A binder for this HK97 gp10 family phage protein from Paenibacillus has to cover a long, largely nonpolar surface between helices, satisfy the backbone hydrogen bonds of an adjoining strand edge, and accommodate the charged side chains nearby. The starting design, a 70-residue minibinder, meets the site with two helices and an extended tail.

Target sequence: MSISINDLTNEIVSAVRDYTEDVTAAIEKEVNRTANAFLRDTRAAAPVDSGRYKSGFKITRENFSGTIRRTLWNQKEPYLGHLLEYGHAKVGGGRVAGKPHIRPAYVKNVDGLPDRIKTIIRNGG

Starting binder: QRVGSMGNGPPSRAILLHFVREAARAARRARRAGASDEEIEALLRRAFREYQRALDTMFVPTIEYKLPED

Here is the predicted structure of the unmutated complex.
Amino acid sequence: MSISINDLTNEIVSAVRDYTEDVTAAIEKEVNRTANAFLRDTRAAAPVDSGRYKSGFKITRENFSGTIRRTLWNQKEPYLGHLLEYGHAKVGGGRVAGKPHIRPAYVKNVDGLPDRIKTIIRNGG
Amino acid sequence: QRVGSMGNGPPSRAILLHFVREAARAARRARRAGASDEEIEALLRRAFREYQRALDTMFVPTIEYKLPED
């Protein structure tokens, strides 16, 4: 009637390994999907019609030591995003109001990511 | 929890084996103390939930953006 602990240990190793592999793959897929949605929404919300600014947005992908990092930045107009997002002082006085487009896209797509990762871990994939 | 200091995202093989070895030790101790098959299964399920919690704290993916000032 008793379970063989040695057989049980081998089965646990295999099952936990498979689970861990599935969860790892699902998490990276979800992070990539989220980063891509963040990029798309940022481009769509950009407050200028300039194709240079919109097409300048890039995602840099870094996987190192098991860490998954995705960074949105603008290659073609690296300093314009701050000015447009937060506003800036005018030459000659006064101020141009900010037109947020990056932070709202982030809030929409990325703020929920930790909870979605928790669900992946709970479900095994 | 920030990136790059430990080389951990998904748990390493060593961490997985540590979890399994500790669970096996607990199961053997419980059997020697007279635990039933149901009690052993419940113990292993609890250990697995602790492993899942560890994954949640150890696996910290990051999405960021840069807005440098001139």

All structures and effects described here come from computational prediction, and none has been confirmed by experiment. Each step alters the parent, the best design up to that point. Substituted positions always belong to the binder.

## Step 1: position 44

The first substitution is L to F at position 44, where the leucine in the second helix rests against target L8 and I12. Predicted binding is severely impaired. The variant has no reliable placement on the target, possibly because the rigid ring is too bulky for this helix contact.

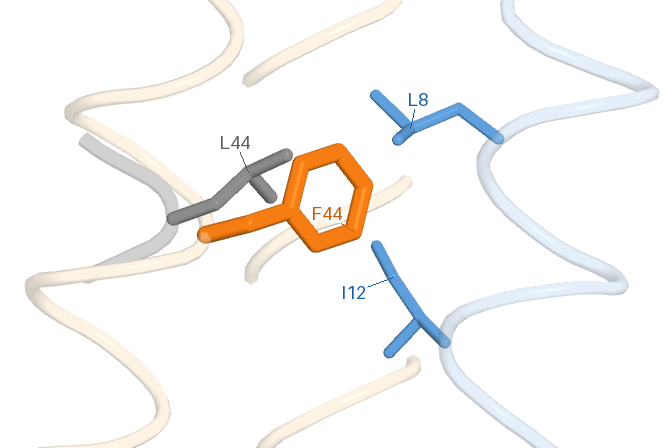
L to F at position 44, overlaid on the parent's pose near target L8 and I12, with the old side chain gray, the new one orange and target residues blue. In every panel, a dashed line is a polar contact in that particular model; some don't hold up in repeat predictions, and the text doesn't count them.

## Step 2: position 59

The substitution F to I at position 59 replaces a loop residue that lies against target I27 and I68. With it included, the binder is expected to underperform the parent by a wide margin. No convincing complex emerges, suggesting that nonpolar character alone cannot replace the flat ring.

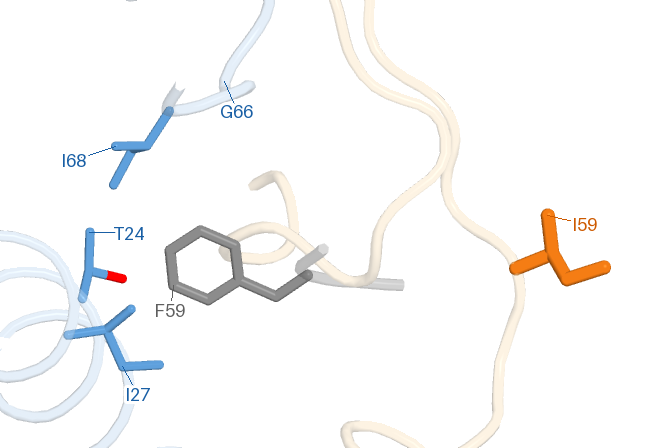
F to I at position 59, overlaid on the parent's pose near target T24, I27, G66 and I68.

## Step 3: positions 51 and 55

This step pairs Y to Q at position 51 with L to W at position 55, both in the second helix. The tyrosine contacts target V16 and Y19 and hydrogen bonds to T20, while the leucine contacts target Y19 and I121. Computed affinity moves downward. The binder adopts a different pose in which neither new residue holds a steady contact. Disturbed packing around target Y19 is a plausible cause, although the two effects cannot be separated.

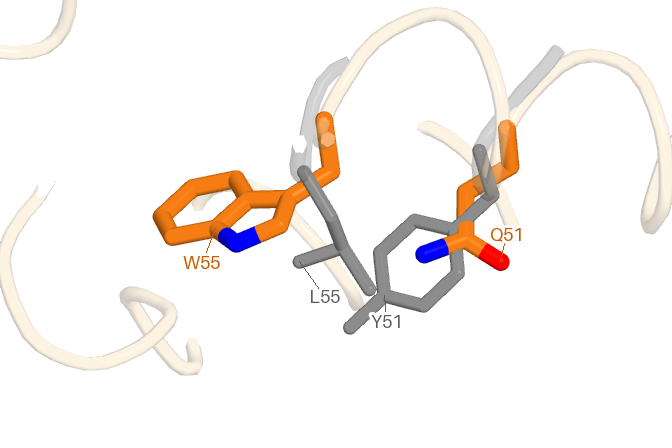
Y to Q at position 51 and L to W at position 55, with the parent overlaid on the new pose and no target residue close enough to draw.

## Step 4: position 17

The substitution L to D at position 17 changes a first-helix residue that has no steady target contact. Its effect is to reduce predicted binding sharply. The complex cannot be modelled with confidence, a result the contacts do not explain.

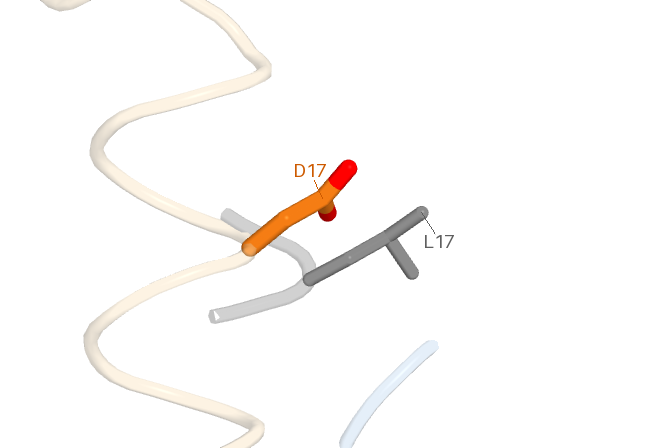
L to D at position 17, overlaid on the parent's pose, with no target residue close enough to draw.

## Step 5: positions 8 and 55

Here N to Q at position 8 accompanies L to V at position 55. The loop asparagine has no steady contact, and the leucine spans target Y19 and I121. Modelled binding is impaired. Q8 only grazes target residues 65 to 67, and V55 keeps I121 but loses Y19. The binder's Q52 also loses its hydrogen bond to target Y19, and the first helix loses contact with target R17. Valine may be too short, though the glutamine could contribute.

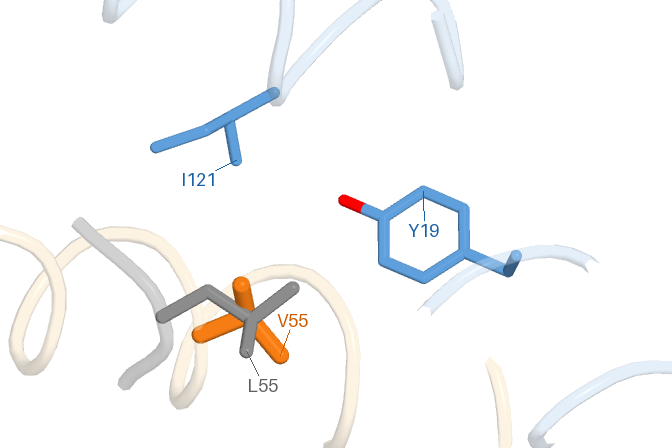
L to V at position 55, beside target Y19 and I121.

## Step 6: positions 61 and 62

The substitutions are P to A at position 61 and T to D at position 62. The proline sits against target V31 and I117, and the threonine pairs through its backbone with target I68 and R70. With both included, the binder is expected to track the parent closely, and neither is kept. D62 retains the pairing and adds a salt bridge to target R69, while binder V60 extends the backbone pairing. A61 makes only glancing contacts, so gains and losses may cancel.

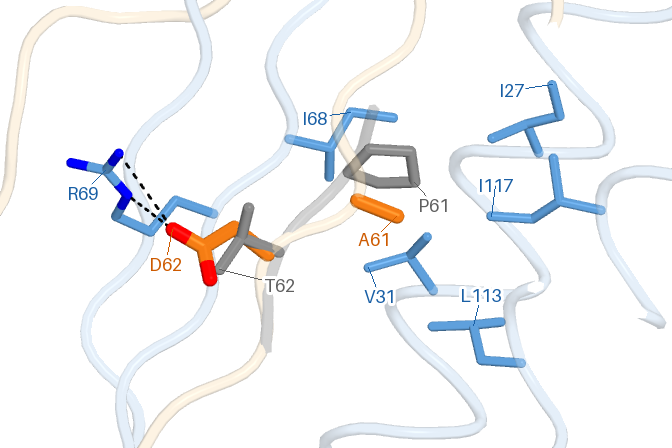
P to A at position 61 and T to D at position 62, near target V31, I68, R69 and I117.

## Step 7: position 59

The substitution F to M at position 59 puts a flexible chain in place of the ring that contacts target I27 and I68. Predicted affinity moves downward. The pose changes, and M59 lands among target G81, H82, E85, Y86 and I102, the pocket that binder L67 fills in the parent. The ring may help hold the tail in register.

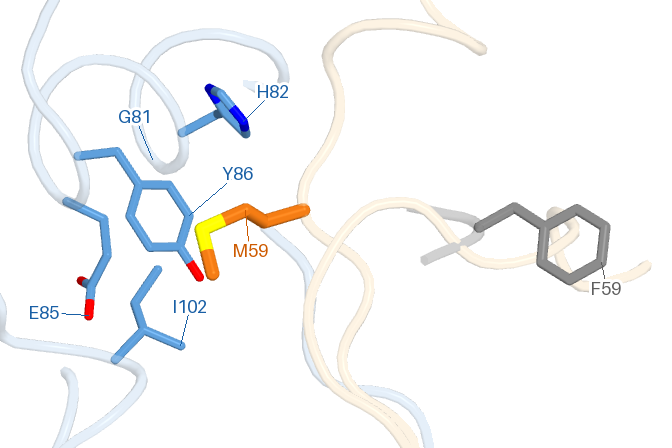
F to M at position 59, with the parent overlaid on the new pose, near target H82, E85, Y86 and I102.

## Step 8: positions 17 and 56

This step combines L to D at position 17 with D to E at position 56. The leucine has no steady contact, and the aspartate in the second helix touches target K118. Together they boost predicted binding, and the variant becomes the parent. D17 remains off the interface, whereas E56 contacts target K118 and I121 and forms a salt bridge with R122. The longer reach of glutamate is a likely explanation, but it is never tested alone. Why D17 is tolerated here and not in step 4 is unclear.

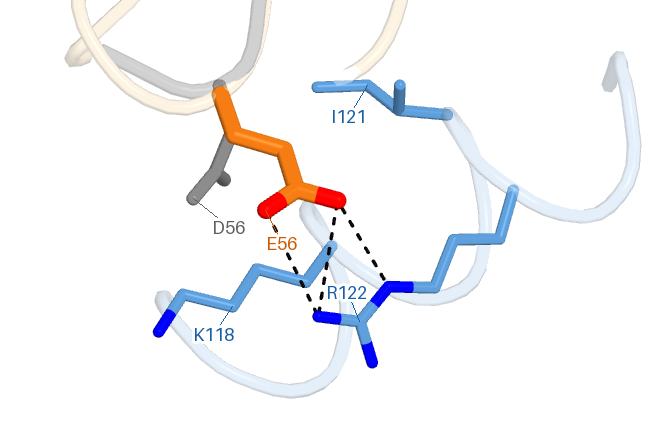
D to E at position 56, beside target K118, I121 and R122.

## Step 9: positions 31 and 62

The substitutions are R to E at position 31, where the first helix touches target I5, and T to D at position 62, which pairs with target I68 and R70. Predicted binding is preserved, and the parent stays. E31 still touches target I5. D62 again forms a salt bridge with target R69, but its backbone bond to I68 disappears. As in step 6, binder E64 loses its packing against that arginine, so the two acids may be sharing one partner for little net gain.

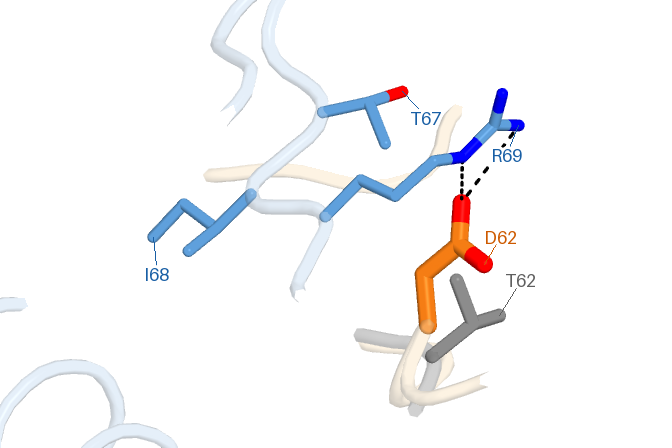
T to D at position 62, beside target T67, I68 and R69.

## Step 10: position 12

The substitution S to T at position 12 adds a methyl group to a loop residue without steady target contact. The variant is expected to match the parent closely and is not retained. T12 merely brushes target T20 and T24, probably burying too little surface to matter.

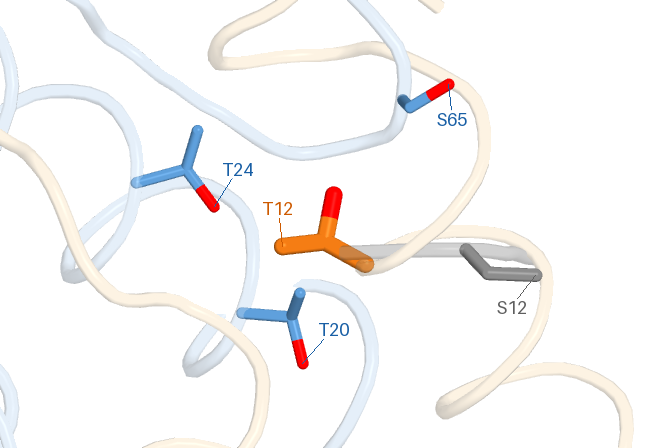
S to T at position 12, near target T20, T24 and S65.

## Step 11: positions 8 and 59

This step joins N to I at position 8 with F to W at position 59. The asparagine has no steady contact, and in this parent the phenylalanine touches target T24, I27, G66 and I68. Modelled affinity moves steeply downward. No dependable pose remains, and this pair alone cannot show which substitution is responsible.

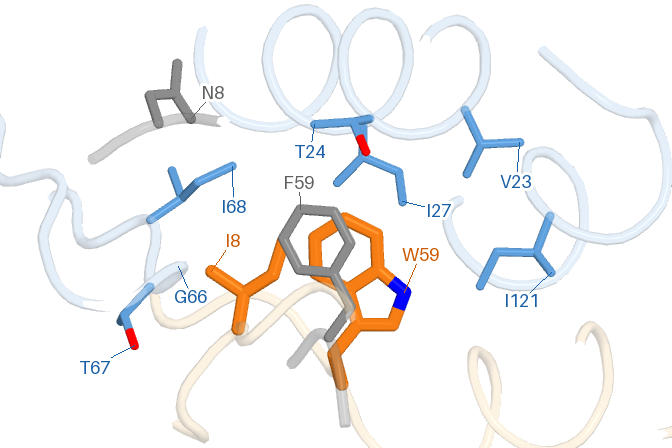
N to I at position 8 and F to W at position 59, near target T24, I27, G66, T67 and I68.

## Step 12: position 59

Now F to W at position 59 is made alone, enlarging the ring that lies among target T24, I27, G66 and I68. It greatly reduces predicted binding. The pose is again unresolved, so tryptophan is sufficient for a loss like that in step 11, presumably because the indole overfills the site.

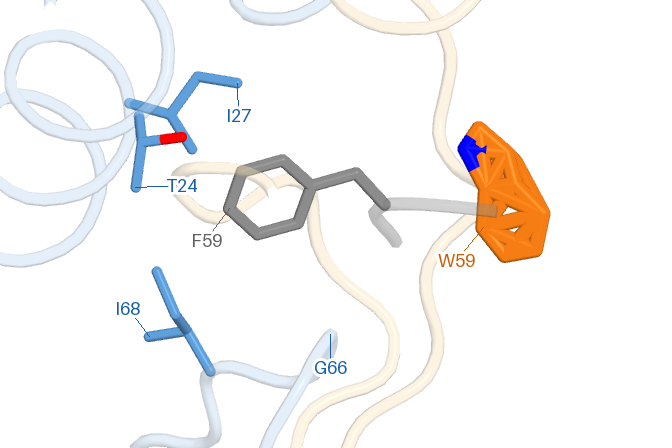
F to W at position 59, overlaid on the parent's pose near target T24, I27, G66 and I68.

## Step 13: positions 63 and 70

The substitutions are I to F at position 63 and D to P at position 70. The isoleucine occupies a pocket formed by target V31, T34, A35, F38, V110 and L113, and the terminal aspartate touches target Y79. Computed binding is preserved, and the parent is unchanged. F63 loses target F38 but gains side-chain contact with R70 and Y106, while P70 adds target H82 and L83. The pocket appears to accept a ring, at least alongside this proline.

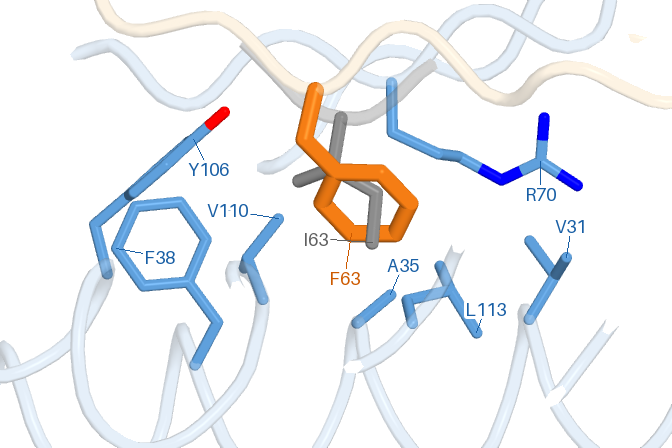
I to F at position 63, among target V31, A35, F38, Y106, V110 and L113.

## Step 14: position 20

The substitution V to A at position 20 shrinks a first-helix residue that touches target V13. With it included, the binder is predicted to outbind the parent, and it becomes the new parent. A20 contacts target I12, V13 and V16, and binder G9 gains backbone pairing with target G66, although the second helix gives up some contacts. The smaller, helix-favoring residue probably lets the first helix settle closer.

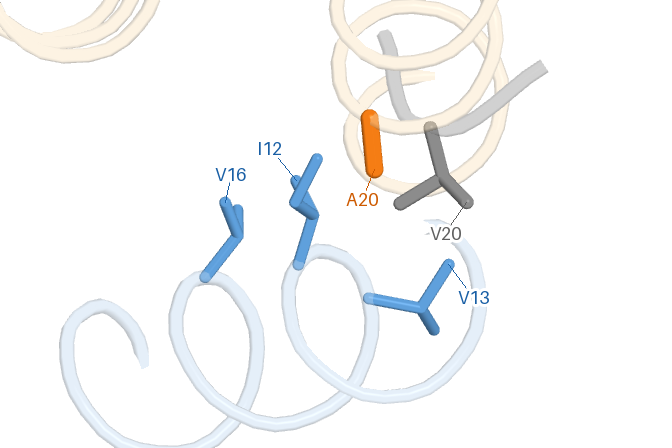
V to A at position 20, against target I12, V13 and V16.

## Step 15: positions 52 and 62

This step combines Q to V at position 52 with T to Y at position 62. The glutamine hydrogen bonds to target Y19 and the backbone of I121, and the threonine pairs with target I68 and R70. Predicted affinity moves far downward. Y62 keeps the pairing and leans on target R69, while V52 touches target Y19 but cannot make the side-chain hydrogen bonds. Their loss is the likelier cause, though neither substitution is isolated.

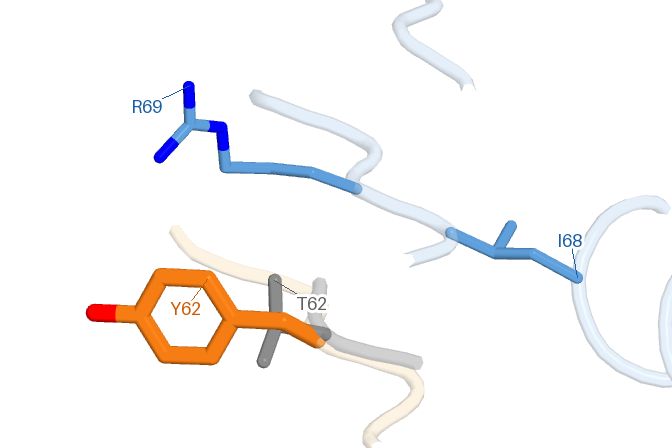
T to Y at position 62, beside target I68 and R69.

## Step 16: positions 48 and 63

The substitutions are F to I at position 48, where the ring contacts target Y19, and I to L at position 63, in the pocket containing target V31 and F38. The pair strongly reduces modelled binding. I48 only skims target V16, L63 loses target V31 and F38, and binder Q52 loses its bond to the backbone of target I121. Both sites seem less well filled, and either could account for the drop.

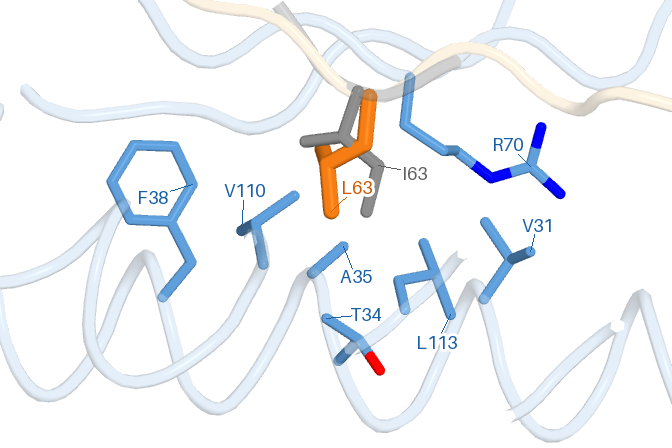
I to L at position 63, among target V31, T34, A35, F38, V110 and L113.

## Step 17: position 59

The substitution F to H at position 59 introduces a smaller, polar ring where phenylalanine contacts target T24, I27 and I68. Predicted binding is impaired, and the parent stands. H59 retains only target I27, suggesting that ring shape without sufficient nonpolar surface is inadequate.

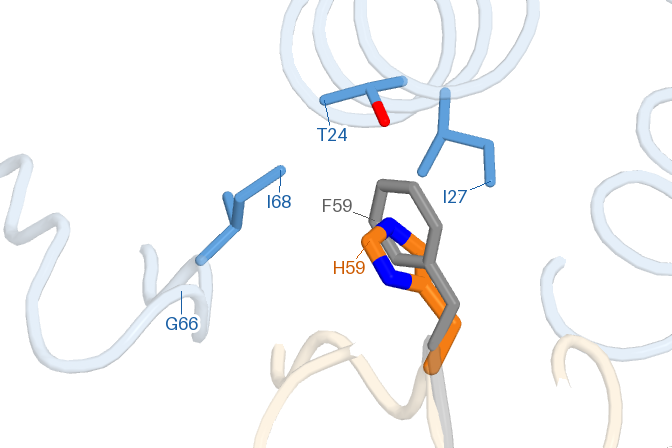
F to H at position 59, near target T24, I27, G66 and I68.

## The resulting design

The best design is that of step 14, carrying L to D at position 17, V to A at position 20 and D to E at position 56. Its interface is modelled with confidence, and its predicted binding is far better than that of the start.

Final binder: QRVGSMGNGPPSRAILDHFAREAARAARRARRAGASDEEIEALLRRAFREYQRALETMFVPTIEYKLPED

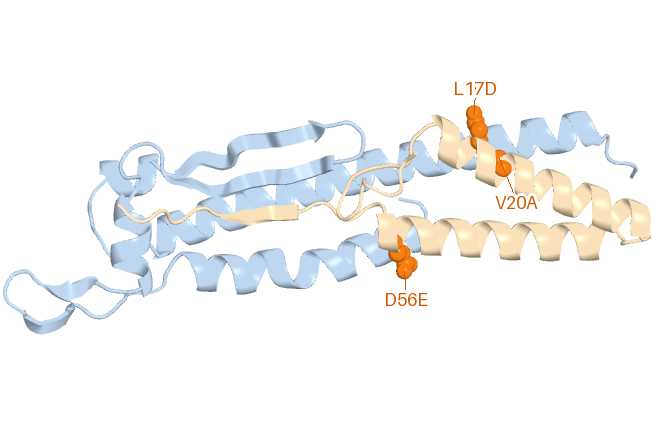
The final complex, with the target pale blue, the binder pale orange and side chains that differ from the start as orange spheres.

## What the target wants

Along the target's helices, the predictions favor closely fitted side chains: alanine at binder position 20 and leucine over phenylalanine at 44. Binder F48, Y51, Q52 and L55 surround target Y19 with packing and hydrogen bonds and are best retained, although they were changed only in paired substitutions. Glutamate at 56, within reach of target R122, is favored in combination with aspartate at 17, which should be avoided on its own.

Position 59 shows the clearest preference, with phenylalanine predicted to outperform branched, flexible, larger and polar replacements. Beyond it, binder residues 62, 64 and 66 pair with the target's strand through their backbones, position 63 needs a nonpolar residue that fills its pocket, and the untested Y65 and L67 occupy neighboring pockets. Adding a second acid near target R69 or a methyl group at binder position 12 brings no predicted benefit.